# Swaps in a nanobody against a STAS domain-containing protein

The target is a STAS domain-containing protein.

Target sequence: MPPADRINLTEVEGVKVVRFHDRQLFDERTVREVAEQIAVSLPNDGSRIKMVLDFSDVSLISSTLLSKLILLQRRVDASHGKMRLCELSPVLQQVFRTSNLDRLFGIDRDLRSALEVLQLV

Starting nanobody, numbered sequentially along the chain: QLQLVESGGGLVQAGGSMRLSCAASGTIENYLMGWHRQAPGKQRELVARILSKYTYYDDSVKGRFTISRDNTKNTVYLQMNSLKVEDTAVYYCAAEKVSEDDVFEGYIYWGQGTQVTVSS

Here is the predicted structure of the unmutated complex.
């Protein structure tokens, strides 16, 4: 049975908002497909990428997903854009902290806070 | 170095259909393929992209345009239905090299473009 979409993509005032359909972003196929679906949605026309990754429904992530997020951050930076993560559960916050990734990513409590930061840029 | 050649453009009446093709000089299997367009006096804008089984369409063309690829022919297509005068533009094929390790690579090859003109 083919998976429908791995992500829900919406746009709020020029900001792409990504939510994940999977509760666990852990197995290799799921992570690869999430990354592919994000990639097709990103502009490469010289415009700045502004996006939020909303983890509100996610309970578990893998080191492979973290690696993909690092690469995504680099792509966003290359566009002179900005990416925020939000709605990280306490467990996920600890994963980012333990991996020293909390300094690499912009992390906000919720979607509204993330959108406010992105509107300033 | 990948070369891309678009074809299939021309003049079409509003409401009509047209299919663009983009032939690549090598394998496209590991490329994120796409179509962009540039109307006179406007910036180039993304129209549609395809990687693996996933596609993306700009809201202005969603439901009317379909991107597809044939990896055996190293060709990407854009089927354009219900064409509007606003779709008039030069359409460019684009290929972004991706790898298993980095699907977000930004290096991009462009075709030279094919003119699509939609008359009322």
């Amino acid at each position: 049975m083919p998976p429908a979409d791995r992500i829900n993509l919406t746009e709020v005032e020029g900001v792409k908002v990504v939510r994940f359909h999977d509760r666990q972003l852990f197995d290799e196929r799921t992570v690869r497909e999430v990354a592919e679906q994000i990639a097709v949605s990103l502009p490469n026309d010289g415009s700045r990428i502004k996006m939020v990754l909303d983890f509100s429904d996610v309970s578990l992530i893998s080191s492979t997903l973290l690696s993909k997020l690092i690469l995504l951050q680099r792509r966003v930076d290359a566009s002179h854009g900005k990416m925020r993560l939000c709605e990280l559960s306490p467990v996920l916050q600890q994963v980012f902290r333990t991996s020293n990734l909390d300094r690499l990513f912009g992390i906000d409590r919720d979607l509204r806070s993330a959108l406010e930061v992105l509107q300033l840029v | 170095q990948l070369q891309l050649v678009e074809s299939g453009g021309g003049l079409v009446q509003a409401g009509g259909s047209m299919r663009l093709s983009c032939a690549a000089s090598g394998t496209i299997e590991n490329y994120l393929m796409g179509w962009h367009r540039q109307a006179p006096g406007k910036q180039r804008e993304l129209v549609a992209r395809i990687l693996s089984k996933y596609t993306y369409y700009d809201d202005s063309v969603k439901g009317r345009f379909t991107i597809s690829r044939d990896n055996t022919k190293n060709t990407v297509y854009l089927q354009m239905n219900s064409l509007k005068v606003e779709d008039t533009a030069v359409y460019y094929c684009a290929a972004e090299k991706v790898s298993e390790d980095d699907v977000f690579e930004g290096y991009i090859y462009w075709g030279q473009g094919t003119q699509v003109t939609v008359s009322s």

All structures and binding effects here are computed predictions that would need testing at the bench.

## Round 1: L51 to P and K53 to S

What happens when the binder's CDR2 takes L to P at position 51 and K to S at position 53? Predicted affinity decreases sharply, and the starting design remains the running best.

Binder L51 originally rests against target E36, while binder K53 forms a salt bridge with target E33 despite lying near the target's positive R29. The variant cannot be placed reliably on the target. Proline may distort the loop, and serine gives up the charge pairing, but their effects cannot be separated.

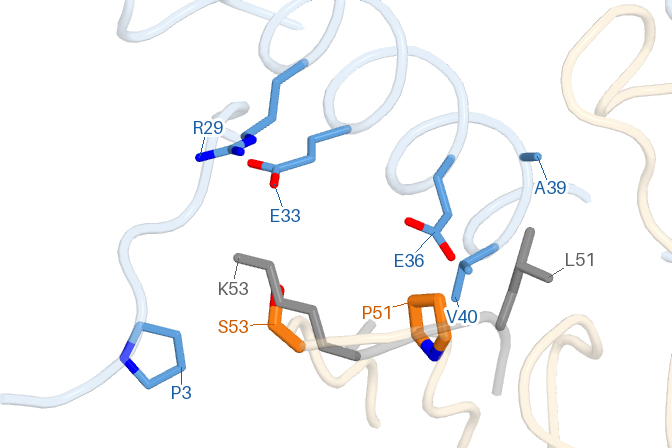
L to P at position 51 and K to S at position 53, with old side chains gray, new ones orange and target residues, including R29, E33 and E36, blue. Each close-up shows one of several predicted models, with close polar atoms joined by dashes; the discussion ignores those that don't recur across predictions.

## Round 2: I108 to T

How does I to T at position 108, in CDR3, affect the design? Predicted binding is essentially unchanged, so the running best stays.

Isoleucine leans on target N44, whereas threonine's hydroxyl lets it hydrogen-bond to that amide. Binder F104 also gains contact with target K68, but binder E96 no longer fits against N44. These gains and losses may roughly cancel.

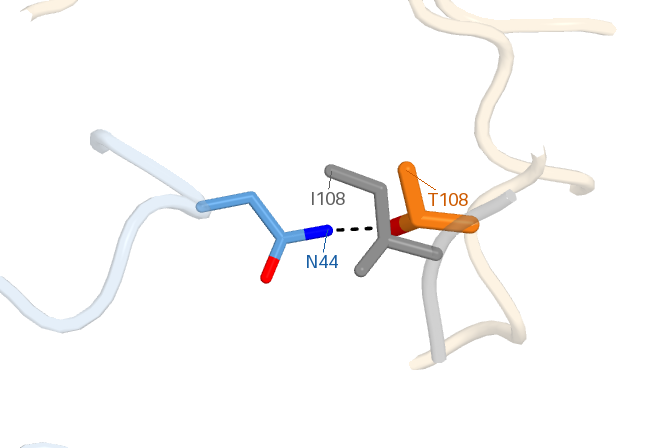
I to T at position 108, beside target N44.

## Round 3: Y107 to E

What follows from Y to E at position 107, also in CDR3? Predicted affinity stays about level, and the swap is not kept.

Neither residue makes lasting contact with the target, which probably explains why an acid can stand in for an aromatic ring here.

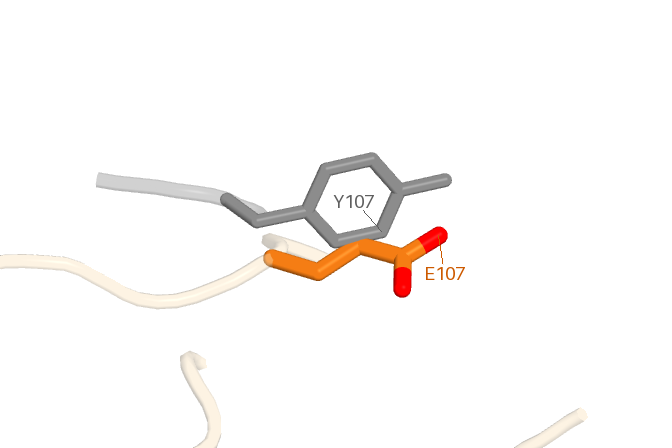
Y to E at position 107, with no target residue near enough to draw.

## Round 4: L32 to I and S99 to D

What comes of pairing L to I at position 32, in CDR1, with S to D at position 99, in CDR3? The modelled interface holds about steady, and neither swap is carried forward.

Binder L32 sits against target A39 and V40, which isoleucine only grazes. Position 99 has no stable contact in either form. Elsewhere, binder H36 gains a hydrogen bond to target D45, and binder R49 and L51 make new contacts with target V40. The binder's salt bridge and hydrogen bond to target E33 disappear, plausibly offsetting those gains.

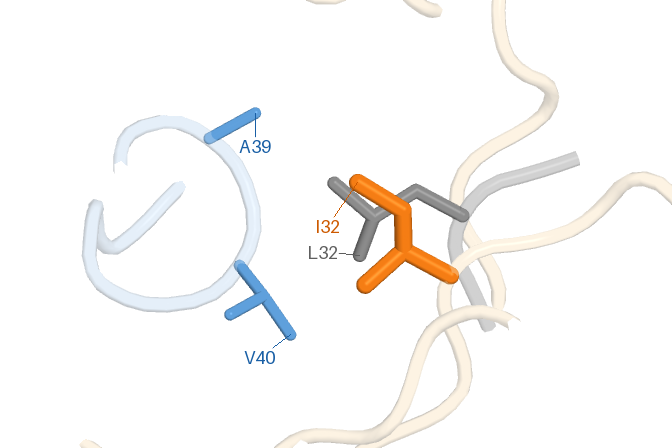
L to I at position 32, with target A39 and V40.

## Round 5: S52 to G and Y56 to R

How does the design respond to S to G at position 52 and Y to R at position 56, both in CDR2? Predicted binding is greatly reduced, leaving the running best as it was.

Binder S52 only brushes target E36, but the ring of binder Y56 covers target L9, V40 and S41. No dependable binding arrangement emerges for the variant. Charged arginine may suit that largely nonpolar patch poorly, and glycine may loosen the loop; either could contribute.

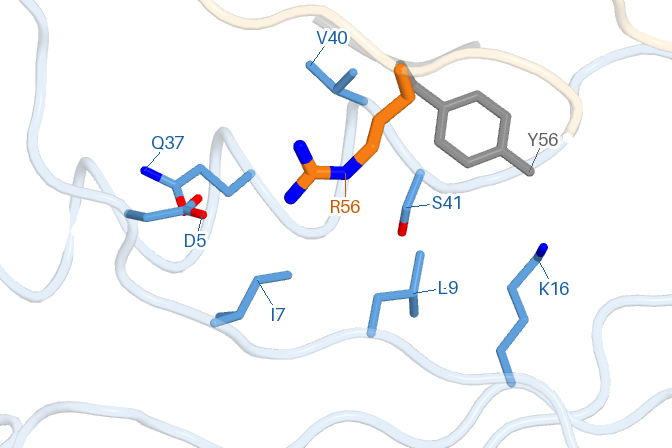
Y to R at position 56, with target residues including L9, K16, V40 and S41.

## Round 6: R49 to I

What does R to I at position 49, in CDR2, do alone? The modelled interface deteriorates severely, and the swap is dropped.

Binder R49 hydrogen-bonds to the backbone of target A39 and L42 while lying against V40, near the end of a helix. Isoleucine has neither arginine's reach nor its side-chain hydrogen-bond donors. The variant's placement is uncertain, but losing those backbone bonds is a likely cause.

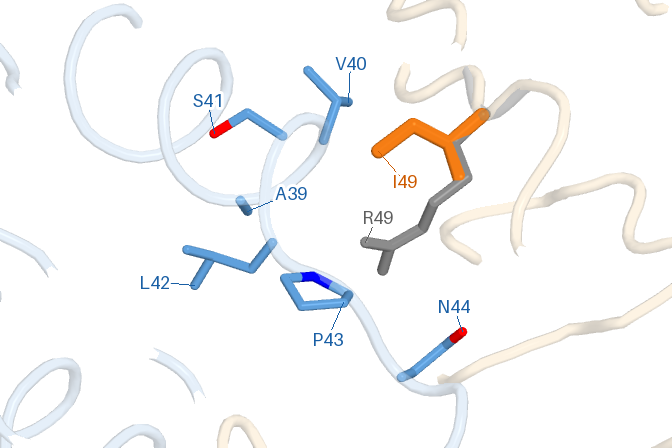
R to I at position 49, with the variant laid onto the earlier design's pose near target A39, V40 and L42.

## Round 7: V103 to P

What is the effect of V to P at position 103, in CDR3? Predicted affinity is much the same, so the starting design is still the running best.

Valine touches target A35, E36 and A39 along a helix, and proline keeps only A35. Proline's restricted backbone may steady the loop enough to make up for its smaller footprint.

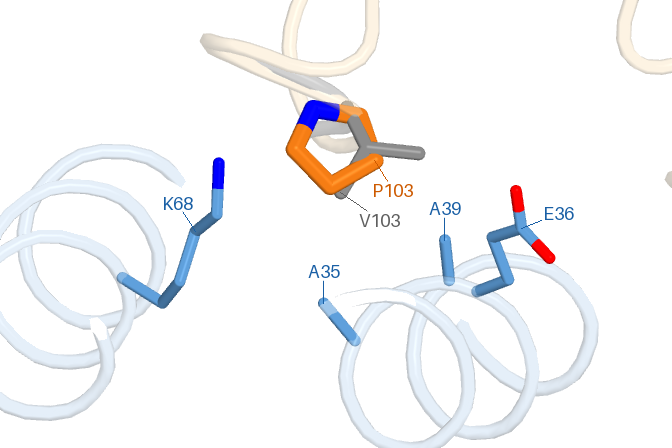
V to P at position 103, with target A35, E36, A39 and K68.

## Round 8: V103 to P and I108 to T

What if V to P at position 103 and I to T at position 108 come together in CDR3? Predicted affinity increases, and this design becomes the running best.

As in the single swaps, binder P103 meets target A35 and binder T108 hydrogen-bonds to target N44. Binder E100 now reaches target R32, and binder F104 adds contact with target K68 and a backbone hydrogen bond to R75. Meanwhile, binder E96 loses its hold on target N44, and binder R49 its bond to target A39. Since neither swap helps alone, they may jointly seat CDR3 more favorably.

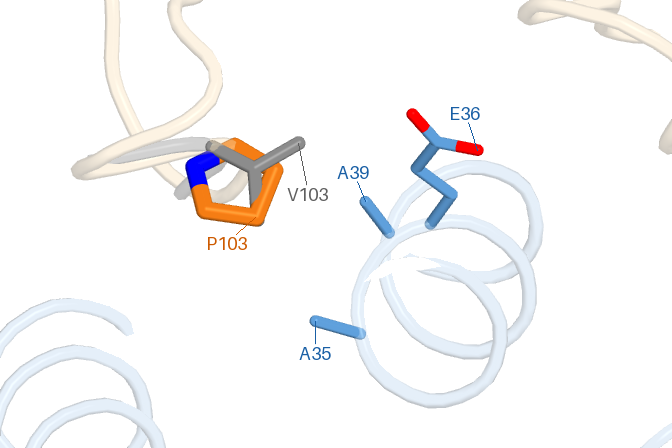
V to P at position 103, with target A35, E36 and A39.

## Round 9: Y56 to W and P103 to A

Where do Y to W at position 56, in CDR2, and P to A at position 103, in CDR3, take the design? Predicted affinity is far lower, and both swaps are set aside.

In the running best, binder Y56 lies over target L9, V40 and S41 and hydrogen-bonds to K16, while binder P103 meets target A35. The variant has no trustworthy placement. Tryptophan is bulkier and lacks tyrosine's hydroxyl, and alanine frees the backbone, so either swap might be responsible.

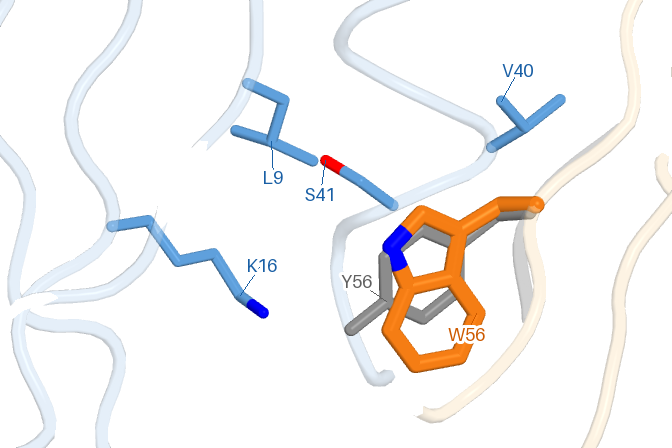
Y to W at position 56, with target L9, K16, V40 and S41.

## Round 10: E96 to R and E105 to D

What results from E to R at position 96 and E to D at position 105, both in CDR3? The modelled interface deteriorates markedly, so the running best stands.

Binder E96 only skims target N44, whereas R96 forms a salt bridge with target E36. The shorter D105 loses the contact that binder E105 makes with target R75. The whole binder shifts, gaining some contacts but losing the salt bridge from its K53 to target E33. The new charge pair may come at the expense of the overall fit.

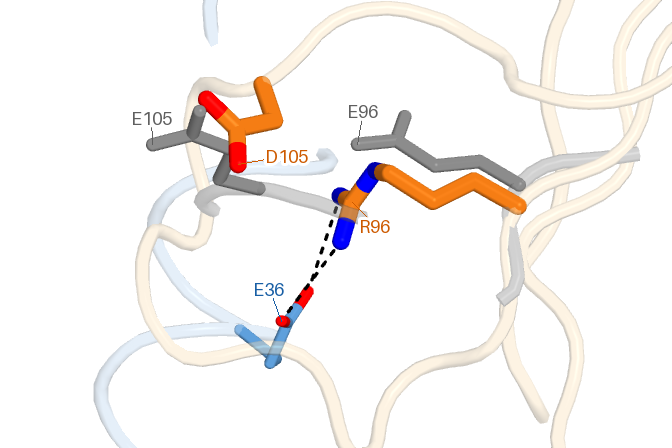
E to R at position 96 and E to D at position 105, with the old binder laid onto the new pose and target E36 drawn.

## Round 11: T55 to W

How does T to W at position 55, in CDR2, play out? Predicted binding is effectively unchanged, and threonine stays.

Threonine makes only glancing contact with target V40, while the large tryptophan reaches target P3. That contact, in a loop near the chain's beginning, seems to add little.

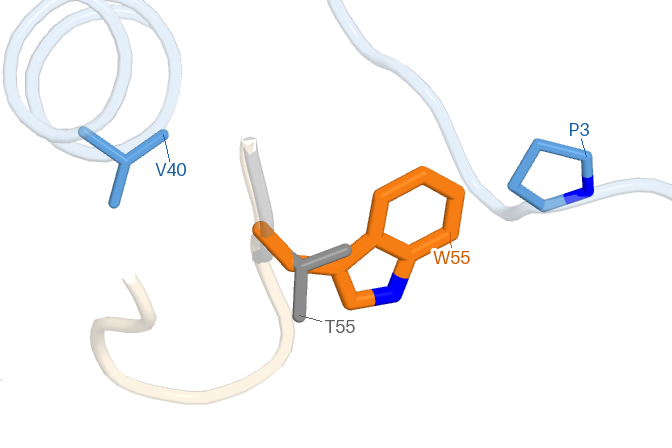
T to W at position 55, with target P3 and V40.

## Round 12: E96 to Q

What happens with E to Q at position 96, in CDR3? Predicted binding is improved, and Q96 joins the running best.

Both side chains scarcely reach target N44, so the contacts do not explain the result. Glutamine keeps glutamate's approximate shape without its charge, which might be easier to accommodate near an acidic stretch of the target.

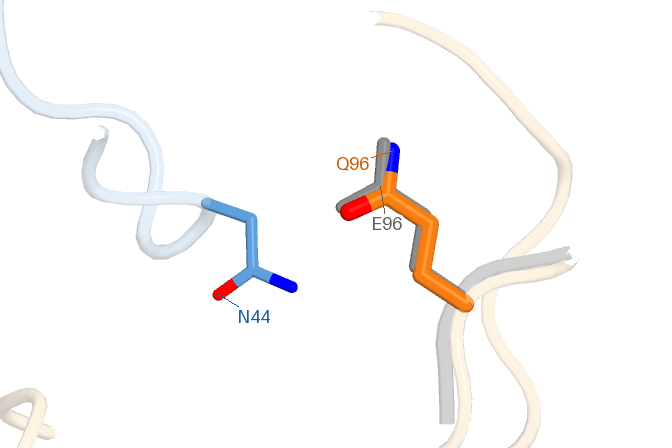
E to Q at position 96, beside target N44.

## Round 13: L32 to A and E105 to V

How does the binder fare with L to A at position 32, in CDR1, and E to V at position 105, in CDR3? The modelled interface improves, and both swaps enter the running best.

Alanine gives up leucine's contacts with target A39 and V40. Valine stays against target R75 but cannot keep glutamate's salt bridge to it. Binder L51 now touches target V40 as binder Y54 leaves it, and the binder's framework W110 meets target D45. Smaller side chains may let the surfaces settle together differently, though neither swap can be credited alone.

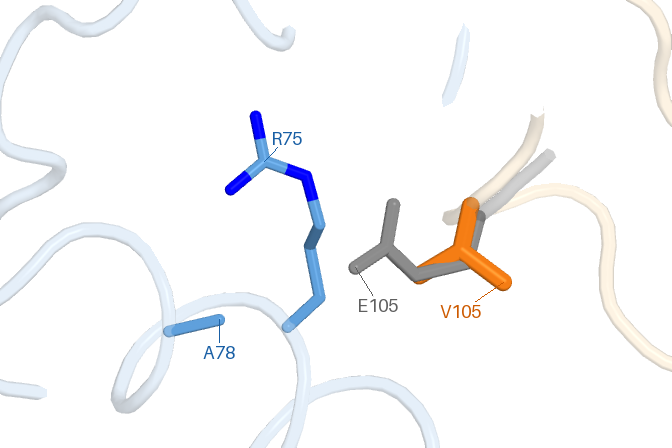
E to V at position 105, with target R75 and A78.

## Round 14: E100 to F

What does E to F at position 100, in CDR3, bring? Predicted affinity decreases, so the running best keeps its glutamate.

Both residues lie against target R32, but the backbone hydrogen bond from this position to target K68 is lost, as is binder R49's bond to the backbone of target L42. An acid probably suits the positive R32 and K68 better than an aromatic ring does.

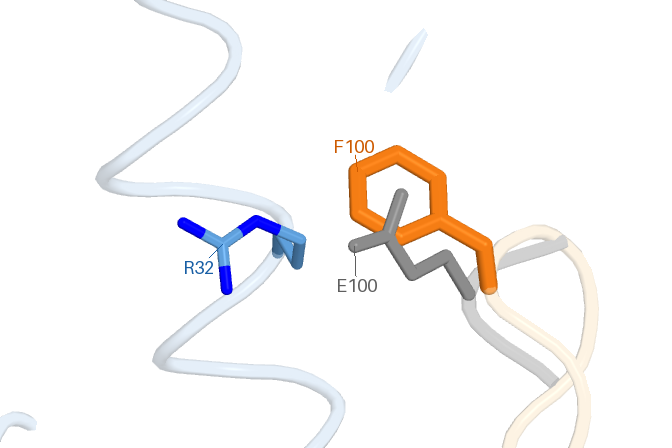
E to F at position 100, beside target R32.

## Round 15: L51 to I and P103 to A

What comes of L to I at position 51, in CDR2, together with P to A at position 103, in CDR3? Predicted binding is strongly reduced, and neither swap is kept.

Binder I51 retains leucine's contacts with target E36 and V40 and adds A39. Alanine only grazes target A35 and A39, where proline sits snugly. Binder K53 loses its salt bridge to target E33, and binder E100 its contact with target R32. Isoleucine's branching near the backbone may disturb CDR2 while alanine loosens CDR3.

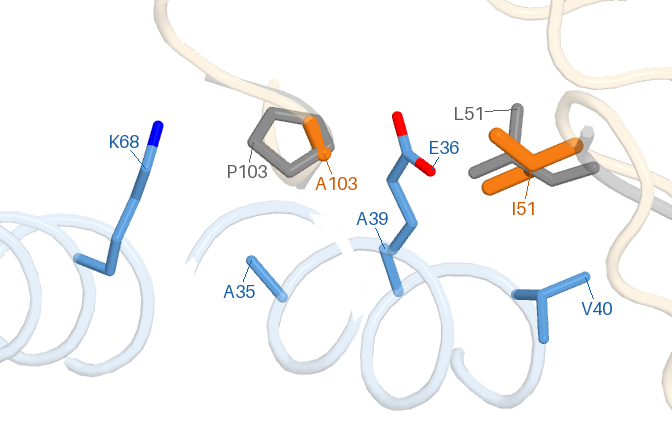
L to I at position 51 and P to A at position 103, with target A35, E36, A39, V40 and K68.

## Round 16: Y54 to F and P103 to A

What if P to A at position 103 is paired with Y to F at position 54, in CDR2? Predicted affinity is lower, and the running best is retained.

Phenylalanine keeps the ring contacts with target E33, E36 and Q37 but lacks the hydroxyl that bonds to E33. Alanine again makes little contact with target A35 and A39, and binder E100 again leaves target R32. A new hydrogen bond from binder S52 to target E36 apparently fails to compensate. Every variant with A103 loses ground, which points to a role for proline, although alanine is never tested alone.

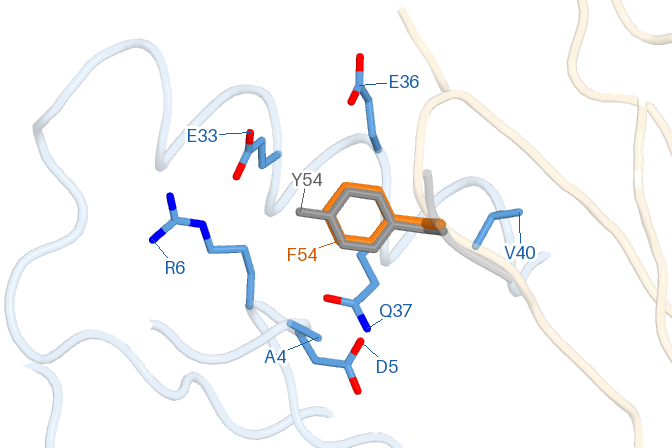
Y to F at position 54, with target residues including E33, E36 and Q37.

## The final design

The overall best comes from round 13, and its predicted affinity is far higher than the starting design's, with a confidently modelled interface. It carries L to A at position 32, E to Q at position 96, V to P at position 103, E to V at position 105 and I to T at position 108.

Final sequence: QLQLVESGGGLVQAGGSMRLSCAASGTIENYAMGWHRQAPGKQRELVARILSKYTYYDDSVKGRFTISRDNTKNTVYLQMNSLKVEDTAVYYCAAQKVSEDDPFVGYTYWGQGTQVTVSS

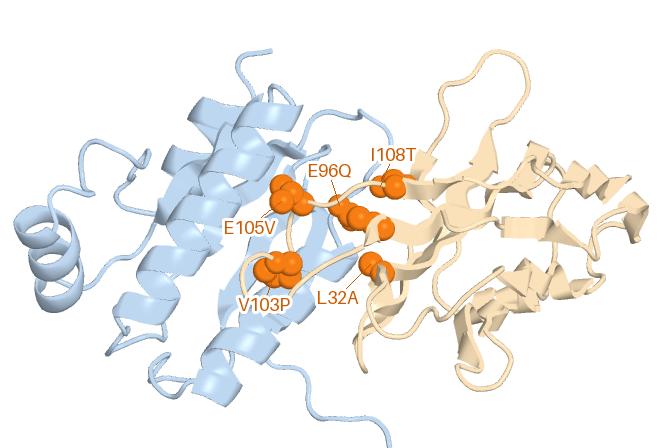
The whole final complex, with the target pale blue, the binder pale orange and side chains that differ from the start as orange spheres.

## What this target wants from a binder

The predictions favor keeping the CDR2 side chains that grip the target's helix around E33 to V40. Binder R49 supplies long hydrogen-bond donors for the target backbone, L51 a nonpolar surface against target E36 and V40, and K53 a positive charge for target E33. Binder Y54 and Y56 combine ring contacts with hydrogen bonds to target E33 and K16, respectively. Of these positions, only 49 is tested in isolation.

In CDR3, the favored design has an acid at 100 near target R32 and K68, proline at 103 together with threonine at 108, and neutral glutamine at 96. The binder's aromatic F104, never swapped, nestles among target A35, I38, A39, L71, L72 and R75. Small nonpolar residues at binder positions 32 and 105 are favored as a pair, while 55 and 107 tolerate the swaps tried.

The predictions argue against isoleucine at 49 and phenylalanine at 100. Paired swaps also suggest caution with replacing binder L51, Y56 or P103, or placing arginine at 96. A new salt bridge or extra contact does not by itself raise predicted affinity, so each swap is best judged by what happens across the whole interface.